# A minibinder for PTS sugar transporter subunit IIA

Target, PTS sugar transporter subunit IIA from Bacillales: MLPLSEEVIRLDADAESPIDAIRIAGNLLVQAGKVELAYVESMVQAFQELGAYFVIAPGIALPHSRPDETVKEVCLSLVRLNQPVVFGHPKNDPVQLVCAIAGVDKKAHIQMLRSLASILSDEAKLNEIMRATTADHVLSTMQHS

Starting binder, 77 residues: MKEKIEKLLKKLAEMLETGDFTDDELAEAIEAFDAITGGDDAYDYLELLNSEKFSEYVAEQIILAMYIALKKKLRRN

Folding the sequences together gives this model.
Amino acid sequence: MLPLSEEVIRLDADAESPIDAIRIAGNLLVQAGKVELAYVESMVQAFQELGAYFVIAPGIALPHSRPDETVKEVCLSLVRLNQPVVFGHPKNDPVQLVCAIAGVDKKAHIQMLRSLASILSDEAKLNEIMRATTADHVLSTMQHS
Amino acid sequence: MKEKIEKLLKKLAEMLETGDFTDDELAEAIEAFDAITGGDDAYDYLELLNSEKFSEYVAEQIILAMYIALKKKLRRN
């Protein structure tokens, strides 16, 4: 089960840039007490240094950074952008769904990616997430088997 | 072609399950992916392997991206 809750879901965000989008998604985790602000800045720095490698499917970005002391617990956020944002991926742009990911260690991080792989490869579930008007709809879609 | 996709998907799933793979194993998977896709994906994953900031967490995202792309390339389930 993914560690999602209503407090880390936002379906109506406006981002002016990829960095803004990363910060919106990361700040939900900060506000929930799950990560420190320094973790969010590490995600921004990874984007600046490596580019859009974390835009892993059409319209979907999974910004992240190394697990370290700035991550308090395994967590992820889910942000849907009102207007898609170009991150610089040659095939998967523009991005509309941004899920910031934080693991407390390597094992927790990879387990979360495995869970997301199932959801992100399911076109019907993605369509439901993109149409959802409530956080509860998103939660039921992502937690439903 | 379908057998090649299924073989690579199985390998990628194992890499995601264990998180235990070498840079050589990842490079081989990227090469197989490029051969299957005909270079249709313009993102250069091999270039990322040579980046100063490359790490296992970047590698896992590459594996996930390839996995999703190959699942999509197989017929809709």

The site combines a hydrophobic surface around target Y53, I56, I110 and A117 with a basic edge at target R66 and K106. The binder lays helix 4 across both, while its loops reach target L50, H89 and P90.

All structures and binding effects here come from computational prediction, not laboratory measurement. Each design makes substitutions in the baseline, the best binder so far.

## Helix 4 and its neighbouring loops

Q: Binder E17, A42 and E60 rest against target R114, P90 and I110, respectively. Do E17->I, A42->M and E60->K improve complementarity?

A: No, predicted binding worsens greatly. All three positions keep their partners, but K60 also meets target K106. Repulsion between the lysines is plausible, although no substitution is tested separately.

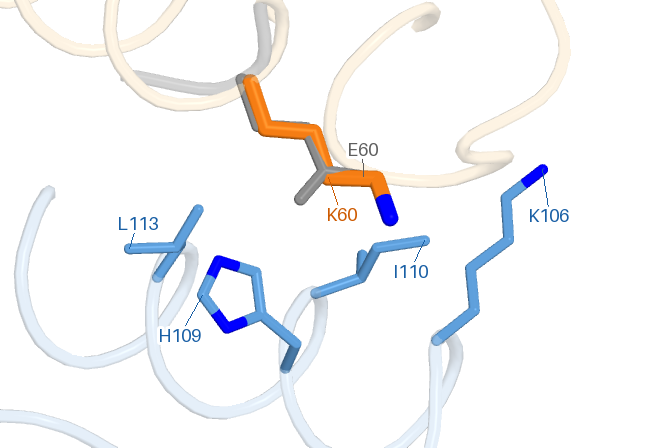
E60->K near target K106, H109, I110 and L113, with the old side chain gray, the new one orange and target residues blue. Only one of the repeated predictions is pictured each time, with dashes for its possible hydrogen bonds; the text goes by what most predictions agree on, which may be fewer bonds.

Q: Binder loop residue S55 grazes target R66. Does S55->N make the association less stable?

A: No, the modelled association becomes more stable, and this design becomes the baseline. N55 still only grazes R66, and binder Q61 loses its hydrogen bond to target H64, so the contacts leave the gain unexplained.

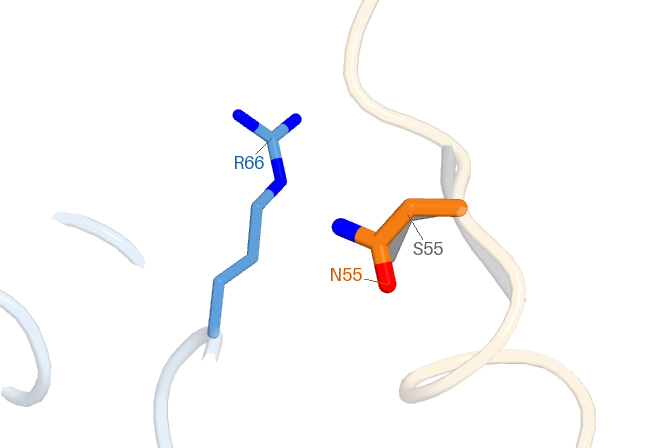
S55->N beside target R66.

Q: In helix 4, binder Q61 lies against target Y53, I56 and H64 and hydrogen-bonds to the L62 backbone. Does the Q61->K version bind better than the baseline?

A: No, predicted binding declines. K61 contacts target Y53, I56 and L62, trading the backbone hydrogen bond for one to H64. A charge is probably costly in such hydrophobic surroundings.

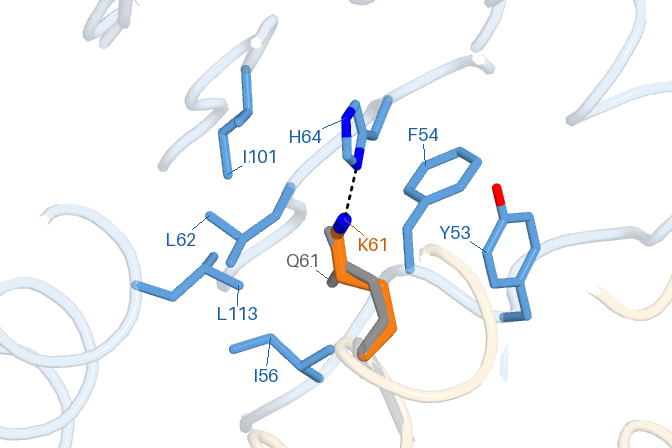
Q61->K among target Y53, F54, I56, L62 and H64.

Q: Binder M15, in helix 1, brushes target I110, while binder A42 and K71 meet target P90 and S121. What is expected of M15->E, A42->E and K71->D?

A: Binding is likely to be severely impaired. The binder cannot be placed reliably on the target, so its new contacts are unknown and no single acidic substitution can be blamed.

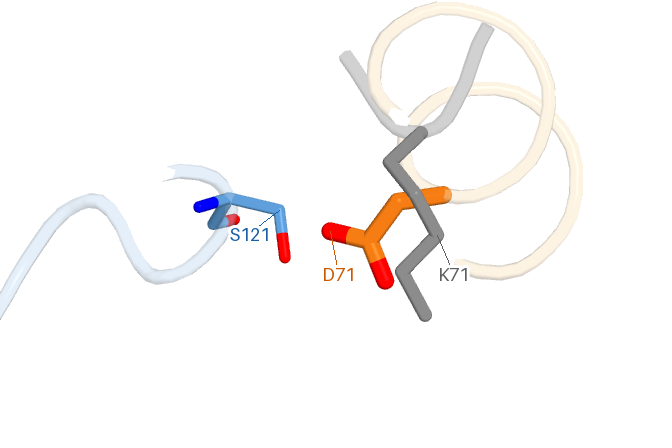
K71->D near target S121, with the variant superimposed on the baseline's pose.

Q: Binder D41 skims target K91, binder Y57 nestles among target R66, P67, K106 and H109, and binder R76 has no steady partner. Say we introduce D41->T, Y57->R and R76->P: gain, loss or no real change?

A: A predicted loss. T41 contacts target K91, and R57 meets target H64, P67 and H109 but leaves R66 and K106. Arginine may suit this basic edge poorly, though proline could also disturb the end of helix 4.

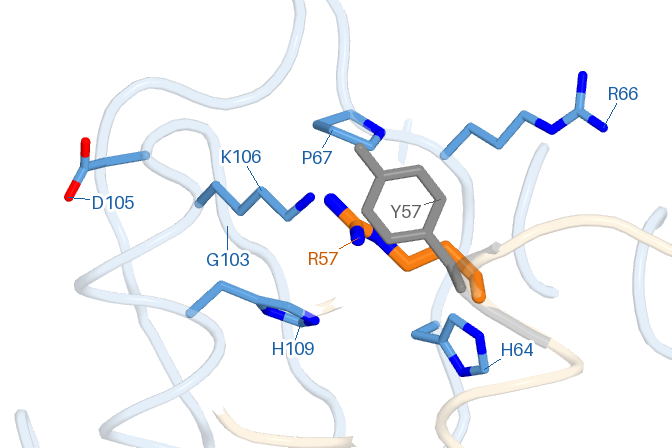
Y57->R near target H64, R66, P67, K106 and H109.

Q: Binder E60 touches target I110 and hydrogen-bonds to H109, while binder K72 just reaches target P58. Do E60->M and K72->R improve complementarity?

A: Yes, computed binding improves, and both enter the baseline. M60 lies against target I110 without the hydrogen bond, and R72 settles onto target P58. Removing a charge beside I110 may help, but the two effects are not separated.

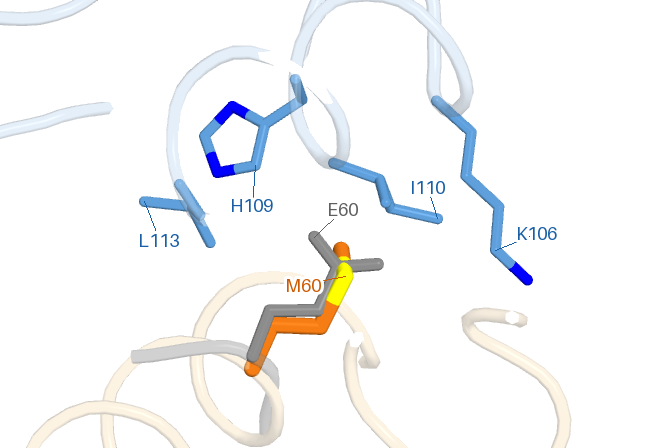
E60->M beside target K106, H109, I110 and L113.

## The rim and the basic edge

Q: Binder L16, in helix 1, contacts target L113 and R114, and binder K71 contacts target S121. Do L16->M and K71->I destabilize the association?

A: No, predicted stability is about the same, and the baseline stays. M16 only brushes target I110 and R114, while I71 still meets S121. These peripheral positions seem tolerant.

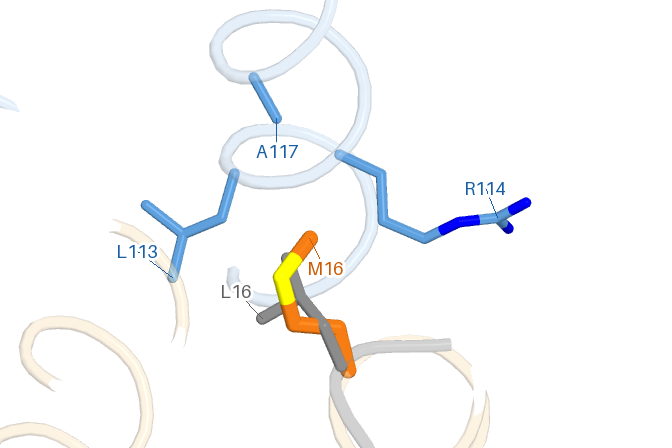
L16->M near target L113, R114 and A117.

Q: Binder loop residue D41 lightly touches target H89, P90 and K91. Compared with the baseline, does D41->Y improve binding?

A: No, modelled binding is on a par, so D41 stays. Y41 leans on target H89 and K91 and hydrogen-bonds to N92. Added contacts on this loop apparently bring little net benefit.

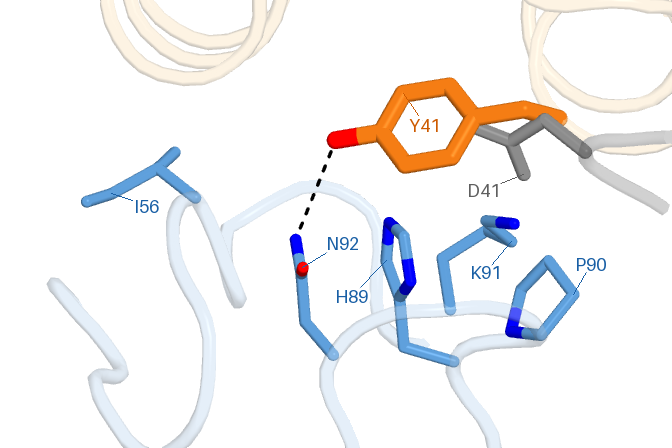
D41->Y beside target H89, P90, K91 and N92.

Q: The ring of binder Y57 sits among target R66, P67, K106 and H109. What is the expected outcome of Y57->D?

A: Binding is likely to be far weaker than the baseline's. D57 keeps only target R66. Although an acid might seem suited to basic neighbours, this short side chain probably cannot replace the ring's broad packing surface.

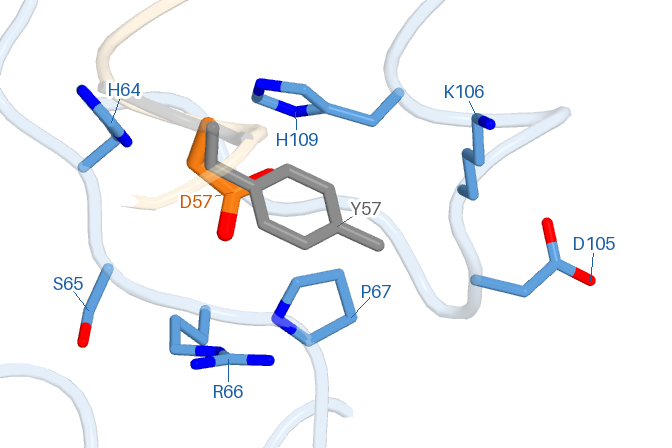
Y57->D among target R66, P67, D105, K106 and H109.

## The hydrophobic centre

Q: In helix 3, binder E47 has no lasting target contact and L48 touches target L50 and Y53. Binder Q61 meets target Y53 and H64 and hydrogen-bonds to the L62 backbone. Suppose we make E47->K, L48->V and Q61->V: gain, loss or no real change?

A: A predicted gain, and all three join the baseline. K47 remains without a partner, and V48 keeps the leucine's. V61 gives up the hydrogen bond but contacts target F54 and L113 as well as Y53 and H64. A better hydrophobic match there is plausible, though no design isolates it.

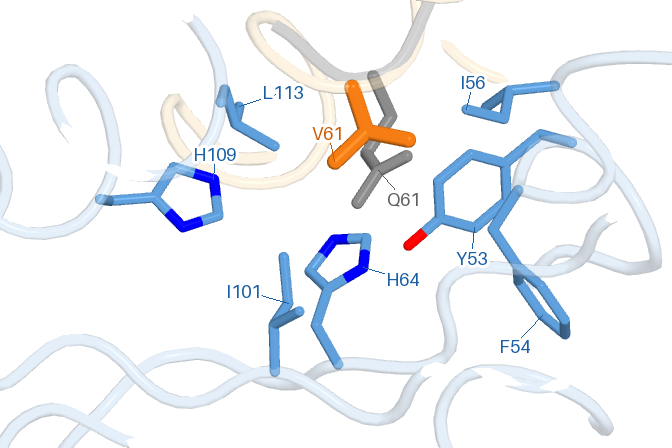
Q61->V among target Y53, F54, H64 and L113.

Q: Binder M60 rests on target H109 and I110. Does M60->G improve complementarity?

A: No, computed binding is essentially unchanged, and M60 stays. Glycine makes only glancing contact with target I110 and L113. This suggests that any earlier benefit at position 60 owes more to losing glutamate than to methionine's packing.

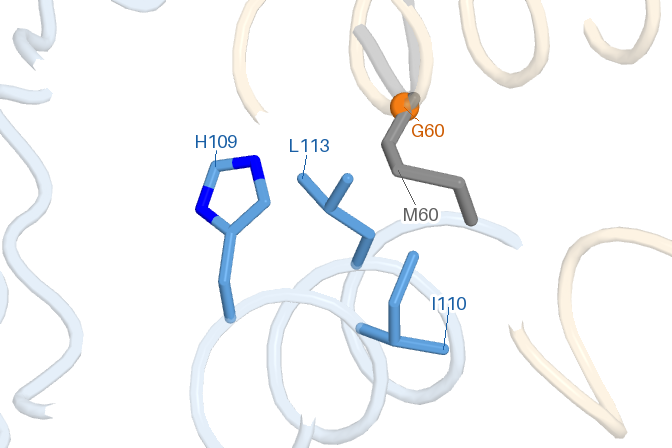
M60->G beside target H109, I110 and L113.

Q: Binder loop residue S51 grazes target L50, and A65 in helix 4 sits against target I56. Do S51->H and A65->F make the association less stable?

A: Yes, it is predicted to be less stable. H51 contacts target E49 and L50 and hydrogen-bonds to the E49 backbone, while F65 reaches target I56 and H89. However, binder V48 loses target L50 and Y53, suggesting that added bulk displaces existing packing.

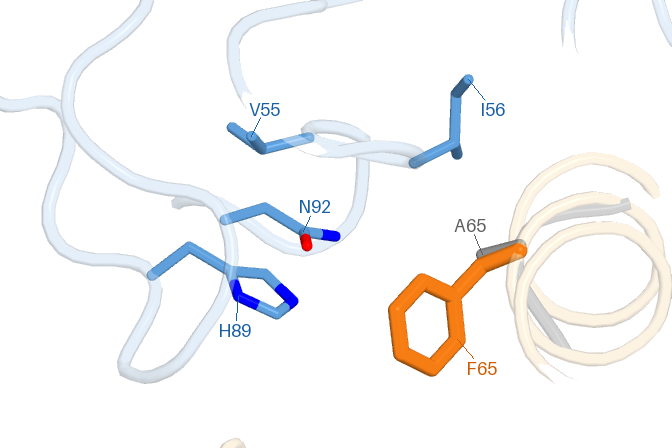
A65->F near target V55, I56, H89 and N92.

Q: Binder D41 skims target K91, and V58 in helix 4 touches target L50 and Y53. Does the version with D41->Y and V58->T bind better than the baseline?

A: No, modelled binding declines. Y41 rests on target K91, and T58 keeps Y53 but loses L50. Since D41->Y is neutral on an earlier baseline, the likelier cause is threonine's hydroxyl in a hydrophobic contact.

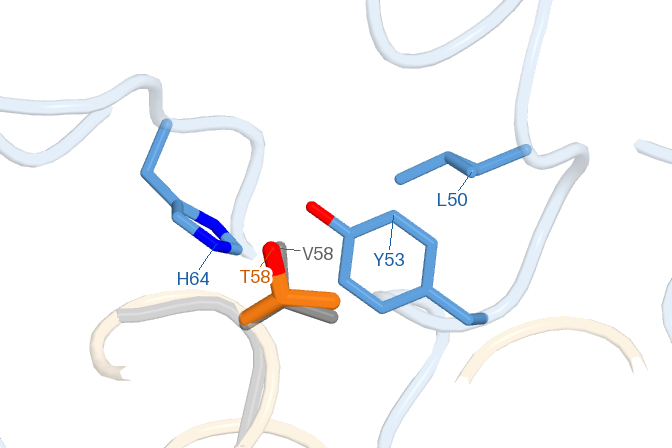
V58->T beside target L50, Y53 and H64.

Q: Binder L49, in helix 3, has no steady target partner, whereas binder V58 meets target L50 and Y53, and binder A65 meets target I56. What should we expect from L49->V, V58->T and A65->F?

A: Binding is predicted to be greatly impaired. V49 has no steady partner either, T58 loses target L50, and F65 adds target H89. Binder V48 and L64 lose target Y53 and L113, respectively. Several packing defects may be accumulating.

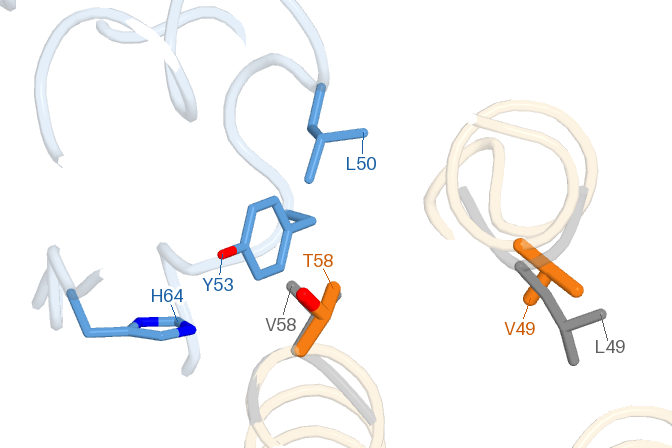
V58->T and L49->V, with target L50, Y53 and H64.

Q: The methyl group of binder A65 touches target I56. Say we make A65->F alone: gain, loss or no real change?

A: A computed loss. F65 contacts target I56 and H89, and binder Y45 gains hydrogen bonds to target H89 and the Y53 backbone. Yet binder V48, N55 and Y57 lose target Y53, R66 and D105, respectively. The ring probably shifts the binder's seating, and it is enough by itself to carry a penalty.

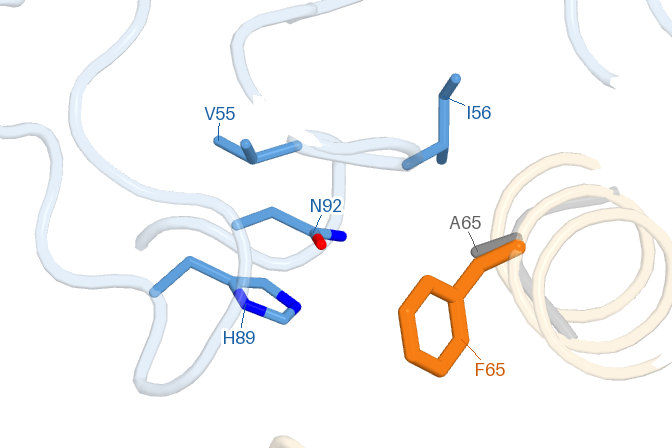
A65->F alone, near target V55, I56, H89 and N92.

## The ends and flank of helix 4

Q: Binder K71 lies against target S121. Does K71->Q improve complementarity?

A: No, predicted binding is about the same, so K71 stays. Q71 only brushes S121, and binder R72 loses its salt bridge to target E123. Neither interaction appears essential.

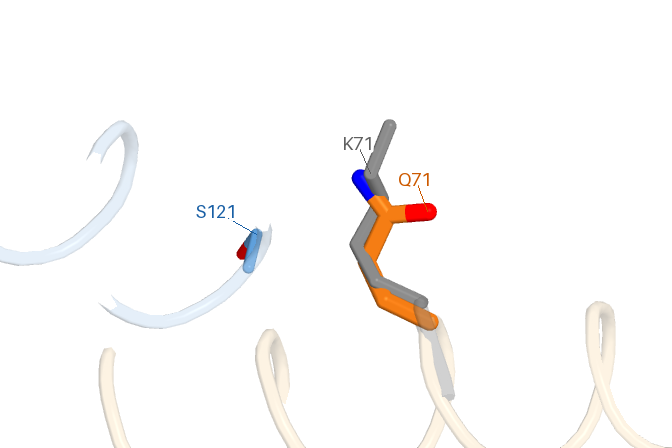
K71->Q beside target S121.

Q: Binder E56 contacts target K106. Does E56->D destabilize the association?

A: No, modelled stability is similar, and E56 is retained. D56 keeps the contact and forms a salt bridge with K106, so either acid seems to suit this lysine.

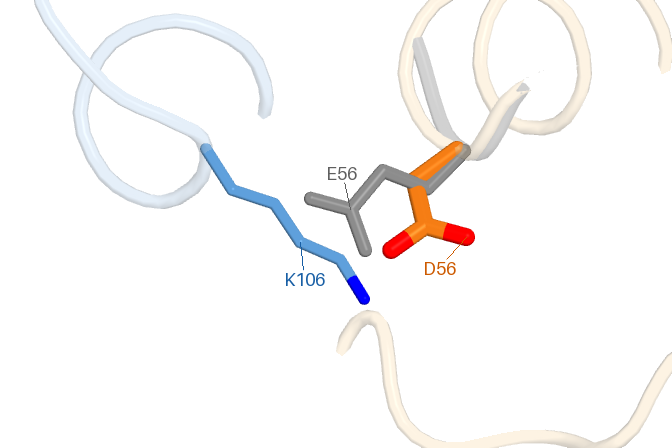
E56->D beside target K106.

Q: Binder R72 rests on target P58 and forms a salt bridge with E123. Does the R72->L version improve on the baseline?

A: No, computed binding is on a par, and R72 remains. L72 keeps the P58 contact without the salt bridge, which may be worth little because water competes for surface charges.

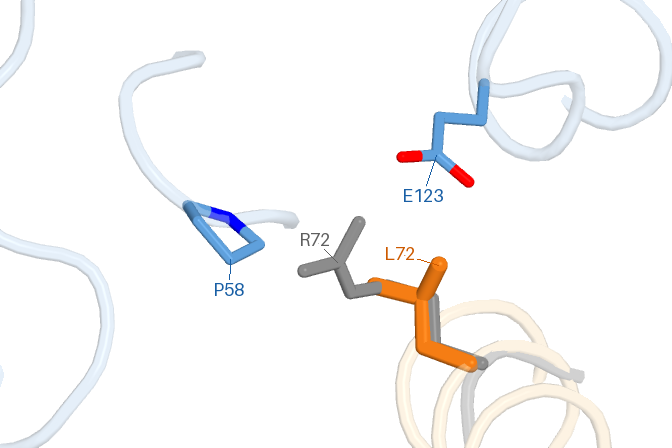
R72->L near target P58 and E123.

Q: Binder E56 touches target K106, binder V58 touches target L50 and Y53, and binder L64 touches target I56, L113 and A117. What is the expected result of E56->R, V58->L and L64->I?

A: Binding is likely to be much poorer. R56 puts a positive charge near target K106, L58 keeps the valine's partners, and I64 loses target I56. Binder V48 also loses target L50 and Y53. Repulsion and altered packing may both contribute, in unknown shares.

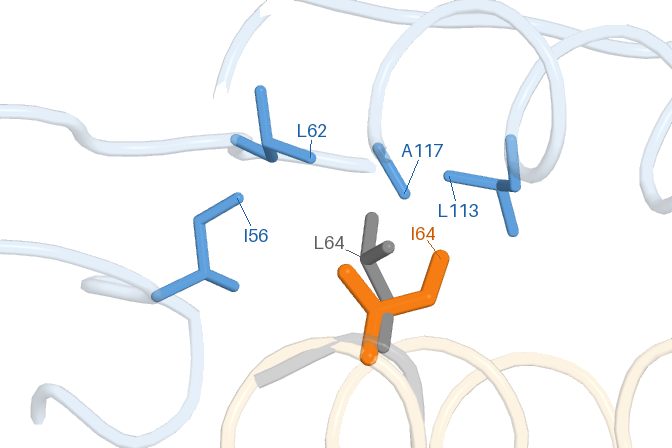
L64->I among target I56, L62, L113 and A117.

## The whole interface

The best design carries E47->K, L48->V, S55->N, E60->M, Q61->V and K72->R. It is predicted to bind far better than the starting binder, with a confidently modelled interface.

Its sequence: MKEKIEKLLKKLAEMLETGDFTDDELAEAIEAFDAITGGDDAYDYLKVLNSEKFNEYVAMVIILAMYIALKRKLRRN

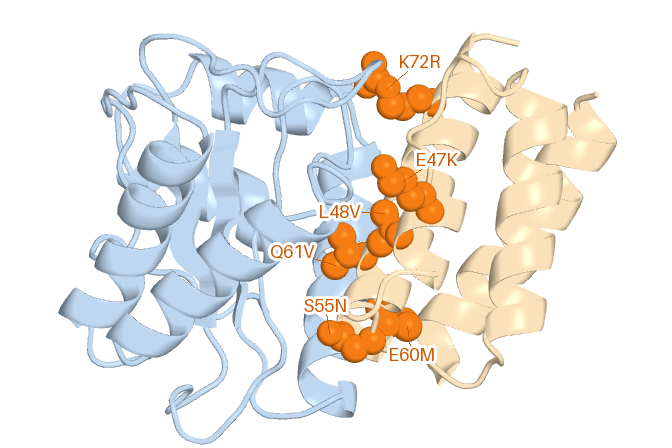
The final complex, with the target pale blue, the binder pale orange and side chains that differ from the start as orange spheres.

The predictions favor a compact, nonpolar face on binder helix 4: valine at 58 against target L50 and Y53, valine at 61 against target Y53, F54, H64 and L113, and a small alanine at 65 against target I56. Binder Y43, V48 and L64 extend this packing. At the basic edge, they favor tyrosine at binder position 57 and an acid at 56 beside target K106. The preferences at 56, 58 and 61 rest partly on combined substitutions, as does that for an uncharged residue at 60. Asparagine is favored over serine at 55 for unclear reasons, while binder positions 41, 71 and 72 tolerate change.

The predictions argue against lysine at binder position 61, a bulky ring at 65 and replacing the ring at 57 with a charged side chain. More tentatively, they disfavor a polar group at 58 and positive charge near target K106. Extra contacts at the rim are not expected to make up for disturbed packing at the centre.